# A nanobody against an Adlercreutzia HEPN domain

Acidic side chains and aromatic rings make different demands on a binding partner. A carboxylate gives up its water most readily for a positive charge or a hydrogen bond, while a ring favors close nonpolar contact. The site considered here, on a HEPN domain-containing protein from Adlercreutzia, presents both, mostly on helices, and a nanobody must accommodate them with its three loops, CDR1 to CDR3.

Target sequence, possibly one domain of the protein: MNSDPDYLGGQASFHAQQRAEKYAKAVALEVLGSYGRTHQIDDLIEAVAQAKEIEVPEEILDHAAQLSAYVTMARYPAGFEISAEDAREAIAYSDEVVGFLVDIGFGKILGMEGE

Starting nanobody: QVQLVESGGGLVQAGDSLRLSCAASGRTGRLGGMAWFRQAPGKEREFVAAIRKVFGPTYYADSVRGRFTISKDNAKNTVNLRMNSLKSEDTAIYYCAANRRDIPPPEFRPDEDTYWGQGTQVTVSS

The predicted pose of the binder on its target:
């Protein structure tokens, strides 16, 4: 594995987005029976929450929207780098978004650690 | 709902510089990018510059490349356009625009979900 911090940051950020997207699609399949052809994690969250009549905190949607930007970054020309700070932020947002998705998709109470 | 308010327009002489600002308020956290358009009398609205809300490149129309600089201040939810070496051809109403989706300039196409500001007049006299 490349030990260059900037290289690892780019991989970590992309993996963080991919993880959140996969959870969003899995929850959408479970709750809605299908999902669109979107990489827009925030749209998937909104659709699931609407079906379950759950209000989504704005910060969850904001952070999910920011994660979706990493999809287009994977297609940038060679030489573009994601900072370590951006990578840490992407990981934190992914964890938060995935946690929310699990809570609303499996009926757990939002905002508390799982039972 | 997102509201966009432009400021900084005015009357200047050719060769001068001017700085436009666009303040965004409301549900701004899901915006993917912001852009400047302009409309001269009798012409269609045309793209000027665009910037992503997150990291990434900036984009410019060929007619302004090298003279205009778009920048952002995420803490203030503002996007700025610094216009150097202004020409009479730059006379127009300048509009701030925003979309939920981050659409790079070759693909930034206003649609029914695009938010627009009211516009700010820039007049460049000879």
């Amino acid at each position: 594995m490349n030990s260059d911090p900037d290289y690892l940051g780019g991989q970590a950020s992309f993996h963080a987005q991919q993880r959140a997207e996969k959870y969003a699609k899995a929850v959408a399949l479970e709750v809605l029976g299908s999902y669109g052809r979107t990489h827009q994690i925030d749209d998937l969250i909104e659709a699931v929450a609407q079906a379950k009549e759950i209000e989504v905190p704005e910060e969850i949607l904001d952070h999910a929207a920011q994660l979706s930007a990493y999809v287009t970054m994977a297609r940038y020309p060679a030489g573009f780098e994601i900072s370590a700070e951006d990578a840490r932020e992407a990981i934190a947002y992914s964890d938060e978004v995935v946690g929310f998705l699990v809570d609303i998709g499996f009926g757990k109470i939002l905002g508390m650690e799982g039972e | 709902q997102v509201q966009l308010v432009e400021s900084g327009g005015g009357l200047v002489q050719a060769g001068d510089s001017l700085r436009l600002s666009c303040a965004a308020s409301g549900r701004t956290g899901r915006l993917g990018g912001m852009a400047w358009f302009r409309q001269a009398p009798g012409k269609e609205r045309e793209f000027v510059a665009a910037i992503r809300k997150v990291f990434g490149p900036t984009y410019y129309a060929d007619s302004v490349r090298g003279r205009f600089t778009i920048s952002k201040d995420n803490a203030k939810n503002t996007v700025n356009l610094r216009m150097n070496s202004l020409k009479s051809e730059d006379t127009a109403i300048y509009y701030c625009a925003a979309n939920r989706r981050d659409i790079p300039p070759p693909e930034f196409r206003p649609d029914e979900d695009t938010y627009w500001g009211q516009g700010t007049q820039v007049t460049v006299s000879s």

Every structure and binding outcome here is a prediction from a modeled interface, not a measurement. Residues are numbered sequentially along each chain, without an antibody numbering scheme.

At the outset, the binder's CDR1 forms salt bridges from R27 to target E58 and from R30 to target D42, D43 and E46. In CDR2, R52 hydrogen-bonds to target Y76 and the A69 backbone, V54 rests on target Q66, and F55 lies against target Y70, M73 and F80. In CDR3, R100 pairs with target D42 and D43, and R101 with D43. All mutations are in the binder, and each candidate is built from and compared with the best design so far.

## 1. R27N and P57L

The model says R27N with P57L greatly weakens the interface. No reliable binding geometry emerges. Neutral asparagine cannot keep the salt bridge to target E58, a plausible cause. P57 in CDR2 has no stable target contact, but replacing its rigid ring could also disturb the loop. The starting design stays.

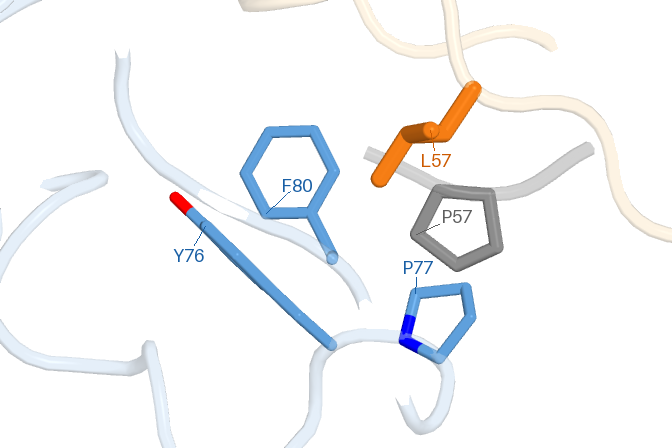
P57L near target Y76, P77 and F80, with the old side chain in gray, the new one in orange and target residues in blue. In every panel, a dashed line is a polar contact in that particular model; the discussion ignores those that don't recur across predictions.

## 2. R27Y and Y59L

With R27Y and Y59L, the binder is predicted to hold the target much more loosely. Again it cannot be placed with confidence. Tyrosine can donate a hydrogen bond but lacks the charge that pairs R27 with target E58. Y59 in CDR2 makes no lasting contact here, which points toward position 27 without isolating it.

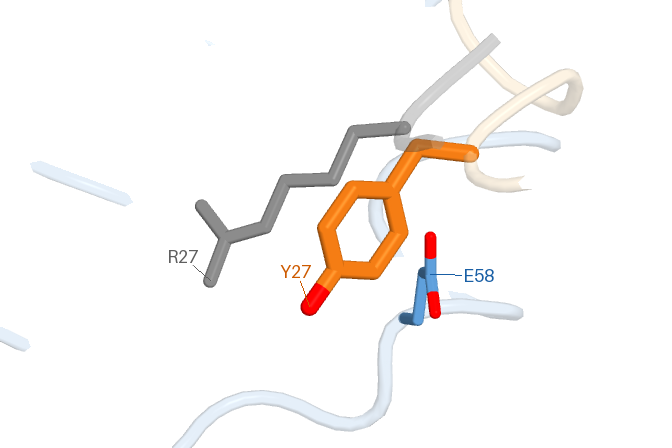
R27Y beside target E58.

## 3. G32L

The model suggests that G32L leaves affinity higher than before. Glycine at this CDR1 position has no consistent target contact, whereas leucine just reaches target A65, Q66 and A69. Small alanines leave an exposed nonpolar patch on a helix, and leucine may help cover it, although such light contact explains the gain only partly. G32L is carried forward.

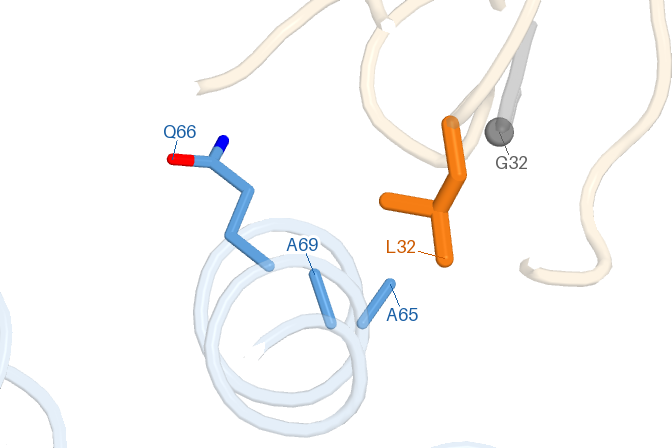
G32L beside target A65, Q66 and A69.

## 4. R27V and R101H

R27V with R101H is probably far weaker than the best design so far, according to the model. The complex has no dependable arrangement. R27 had lain against target E58 and paired with its charge, while R101 touched target Q40 and paired with D43. Valine is neutral and histidine mostly so, and either lost charge could matter.

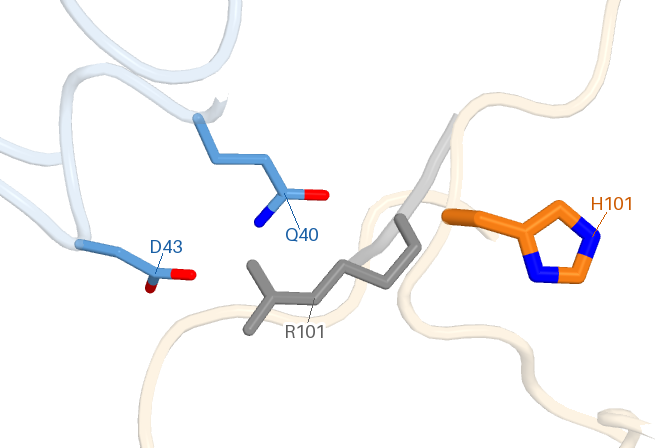
R101H near target Q40 and D43.

## 5. L32F and F55Y

The predicted outcome of L32F with F55Y is a loss of binding. F32 settles against target A69. F55 had nestled among target A69, Y70, Y76, F80 and I82, but tyrosine gives up A69 and Y76. Binder R52 gains a hydrogen bond to target T72, while binder P57 loses its contact with target P77. The added hydroxyl may suit this largely nonpolar patch poorly, though the bulkier F32 could share the cost.

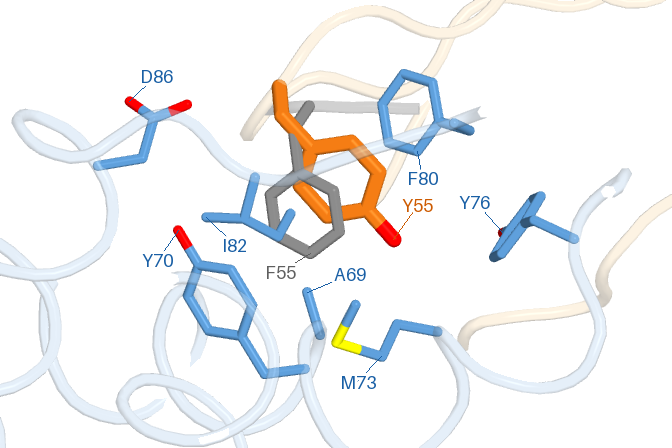
F55Y among target A69, Y70, M73, Y76, F80, I82 and D86.

## 6. R30F and L32Q

Put simply, R30F with L32Q is expected to make the binder stick far less tightly. Its position on the target becomes uncertain. R30 had lain along target D42, L61 and A65 while pairing with D42, D43 and E46. Phenylalanine offers those acids no charge, and glutamine puts a polar group beside the target's alanines. Both changes could contribute.

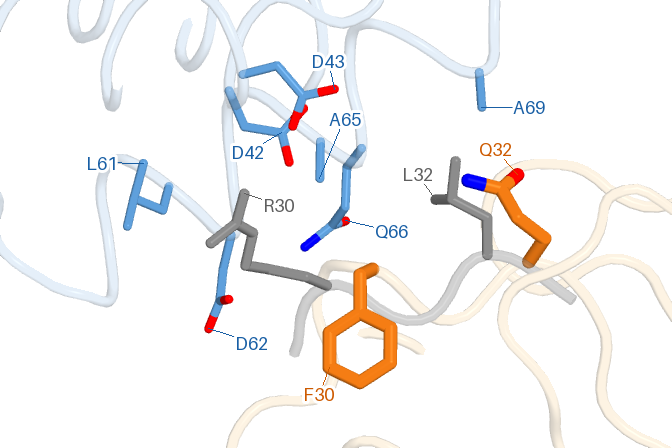
R30F and L32Q near target D42, D43, L61, A65 and A69.

## 7. R30I

The model says R30I alone severely weakens the interface. No convincing bound arrangement remains, and this time the effect belongs to one position. Isoleucine is nonpolar enough for target L61 and A65, but it is short and uncharged. The likely inference is that the site needs arginine's reach and its positive guanidinium group among D42, D43 and E46.

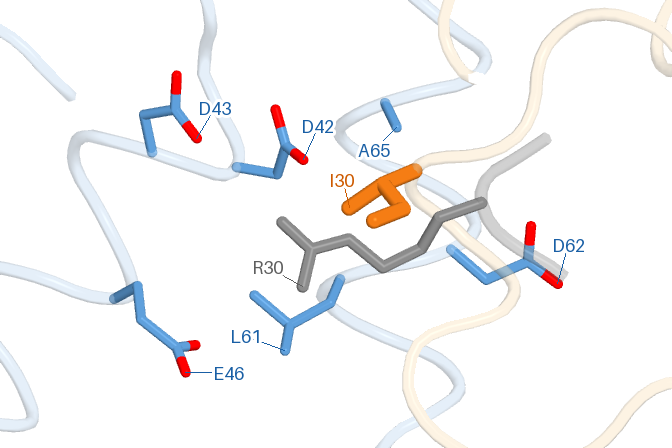
R30I near target D42, D43, E46, L61 and A65.

## 8. F55Y and R100F

For F55Y with R100F, the prediction is looser binding. Y55 keeps target F80 and I82 and reaches D86, but leaves A69, Y70 and Y76. F100 only grazes target Q40, where arginine had formed salt bridges to D42 and D43. A new contact between binder P105 and target R75 evidently does not compensate, and the cost cannot be divided between the mutations.

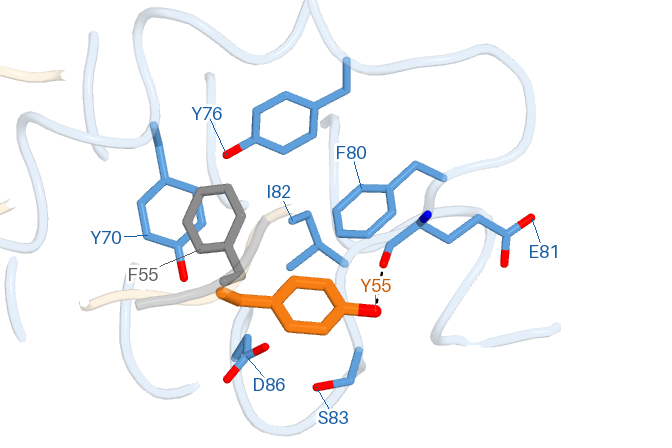
F55Y near target Y70, Y76, F80, I82 and D86.

## 9. G29P and R52V

The model suggests that G29P with R52V leaves affinity far lower. It finds no trustworthy docking. G29 in CDR1 had brushed target D62 and Q66, and proline sharply restricts the backbone there. Valine cannot reproduce the hydrogen bonds from R52 to target Y76 and the A69 backbone. Which change matters is unresolved.

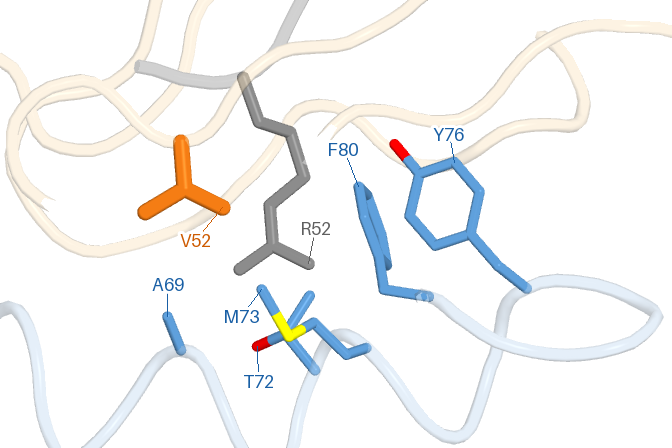
R52V near target A69, T72, M73, Y76 and F80.

## 10. R30K and F55L

R30K with F55L is predicted to bind much more weakly than the best design so far. The bound geometry is again unclear. Lysine retains the charge but lacks the broad guanidinium that can engage several target acids at once. Leucine remains nonpolar but offers no ring to target Y70, Y76 and F80. At least one of these seemingly mild substitutions is poorly tolerated.

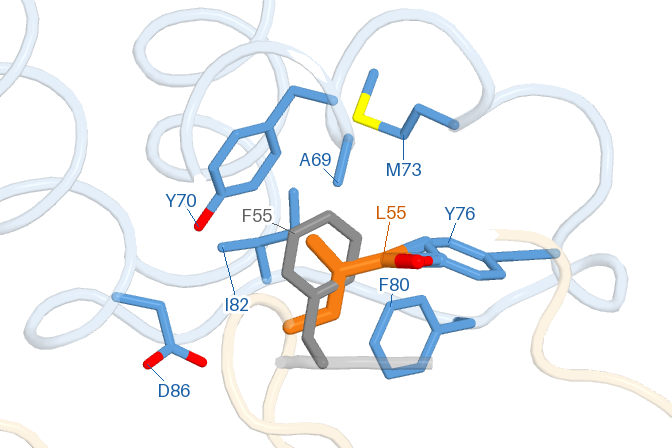
F55L among target A69, Y70, M73, Y76, F80 and I82.

## 11. G29N and L32Y

The computed outcome of G29N with L32Y is a large loss. The binder finds no well-defined placement. Both original residues touch the target only lightly, G29 at D62 and Q66, and L32 at A65, Q66 and A69. Larger side chains may crowd this helix, but no usable contacts are available to confirm it.

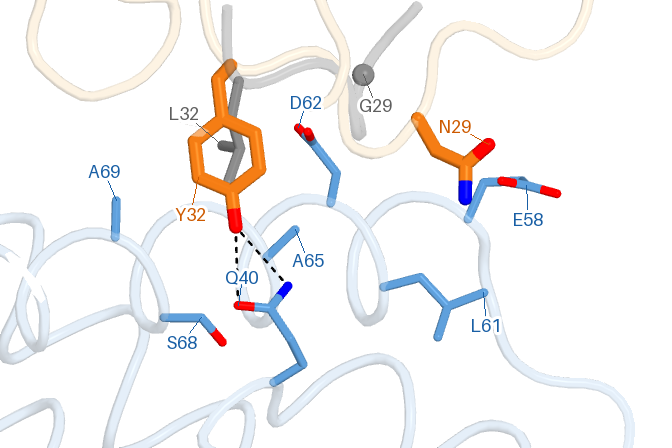
L32Y and G29N near target E58, L61, D62, A65, S68 and A69.

## 12. G29T and F55Y

In short, G29T with F55Y is predicted to make the binder stick less tightly. T29 hydrogen-bonds to target E58 and presses against D62, more than glycine did, and binder K53 gains a salt bridge to D62. Y55, however, trades the whole aromatic patch for target D86. Tyrosine here has lost ring contacts in three different pairings, which suggests that its hydroxyl is unwelcome, although it is never tested alone.

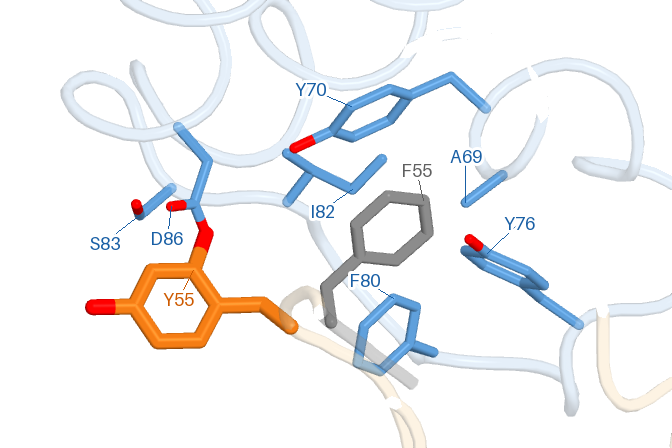
F55Y near target A69, Y70, Y76, F80, I82 and D86.

## 13. R52Q and D102I

The model says R52Q with D102I strengthens the interface. Q52 has no persistent target contact, so the hydrogen bonds to target A69 and Y76 disappear. In CDR3, D102 had hydrogen-bonded to target T72, and isoleucine instead sits against S68, V71 and T72. Binder V54 gains target A69, while binder P57 and P104 lose target P77 and R75, respectively.

Replacing a carboxylate with a nonpolar group near an acidic site plausibly helps, though neither mutation is isolated. The R52 contacts are dispensable in this setting, so their loss alone may not explain candidate 9. Both mutations are carried forward.

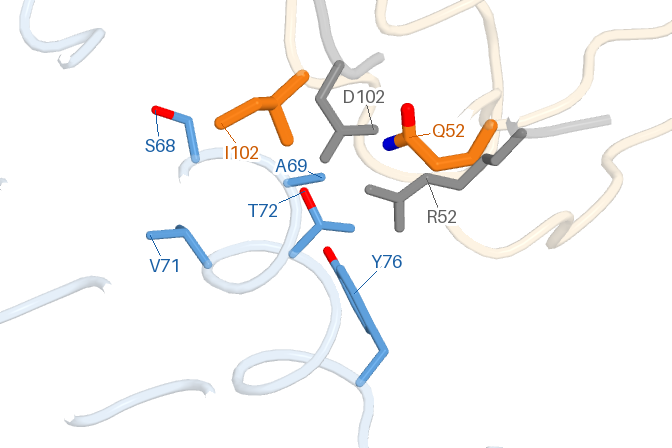
D102I and R52Q near target S68, A69, V71, T72 and Y76.

## 14. K53L and R100T

With K53L and R100T, the binder is predicted to hold the target more tightly. Position 53 in CDR2 makes no regular target contact before or after. T100 keeps the backbone hydrogen bond to target Q40 but surrenders the salt bridges to D42 and D43.

Elsewhere, binder L32 settles onto target A65, binder Y59 hydrogen-bonds to target Y76, and binder I102 exchanges target T72 for H39. The gain may come from this reseating, since the mutated residues add no contacts themselves. Both mutations are carried forward.

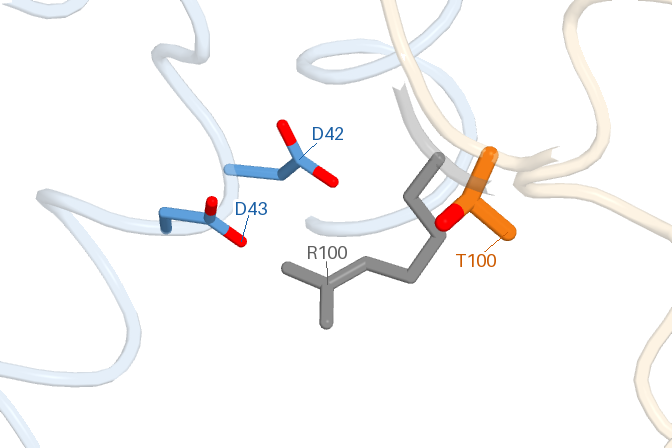
R100T near target D42 and D43.

## 15. I102N and D111S

The model suggests that I102N with D111S leaves affinity lower than before. I102 had fitted against target H39, Q40, S68 and V71, with a backbone hydrogen bond to Q40. Asparagine merely skims Q40, S68, A69 and T72. Binder L32 loses its hold on target A65, although binder R101 regains its salt bridge to D43. Position 111 in CDR3 has no steady contact either way, so lost nonpolar contact at 102 is the likelier cause. Neither mutation is kept.

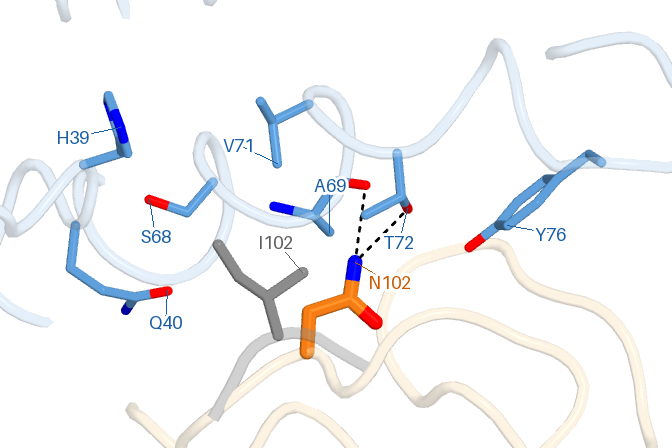
I102N near target H39, Q40, S68, A69, V71 and T72.

## The resulting design

Candidate 14 is the best overall, carrying G32L, R52Q, K53L, R100T and D102I. It is predicted to bind far better than the starting nanobody, with a confidently modeled interface.

Final sequence: QVQLVESGGGLVQAGDSLRLSCAASGRTGRLLGMAWFRQAPGKEREFVAAIQLVFGPTYYADSVRGRFTISKDNAKNTVNLRMNSLKSEDTAIYYCAANTRIIPPPEFRPDEDTYWGQGTQVTVSS

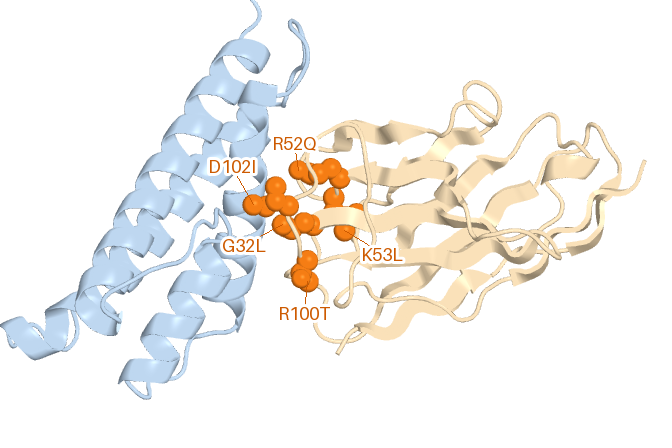
The final complex, with the target in pale blue, the binder in pale orange and side chains that differ from the start as orange spheres.

## What this target wants

The predictions favor arginine at binder position 30, facing target D42, D43 and E46, and at 27, facing E58. The evidence is firmest at 30, since 27 is only changed alongside other positions. Charge is not needed everywhere, as the best design has neutral residues at 52, 53 and 100.

They also favor nonpolar side chains of suitable shape: leucine at 32 against target A65, phenylalanine at 55 among target Y70, M73, Y76, F80 and I82, and isoleucine at 102 against target H39, Q40, S68 and V71. Binder V54, P57, Y59 and P105 extend the interface, with backbone hydrogen bonds from G29 to target Q66 and from T100 and I102 to target Q40.

The predictions argue against replacing either CDR1 arginine and, with the caution due to paired mutations, against giving up glycine at 29, aromatic or polar residues at 32, tyrosine or leucine at 55, and polar residues at 102.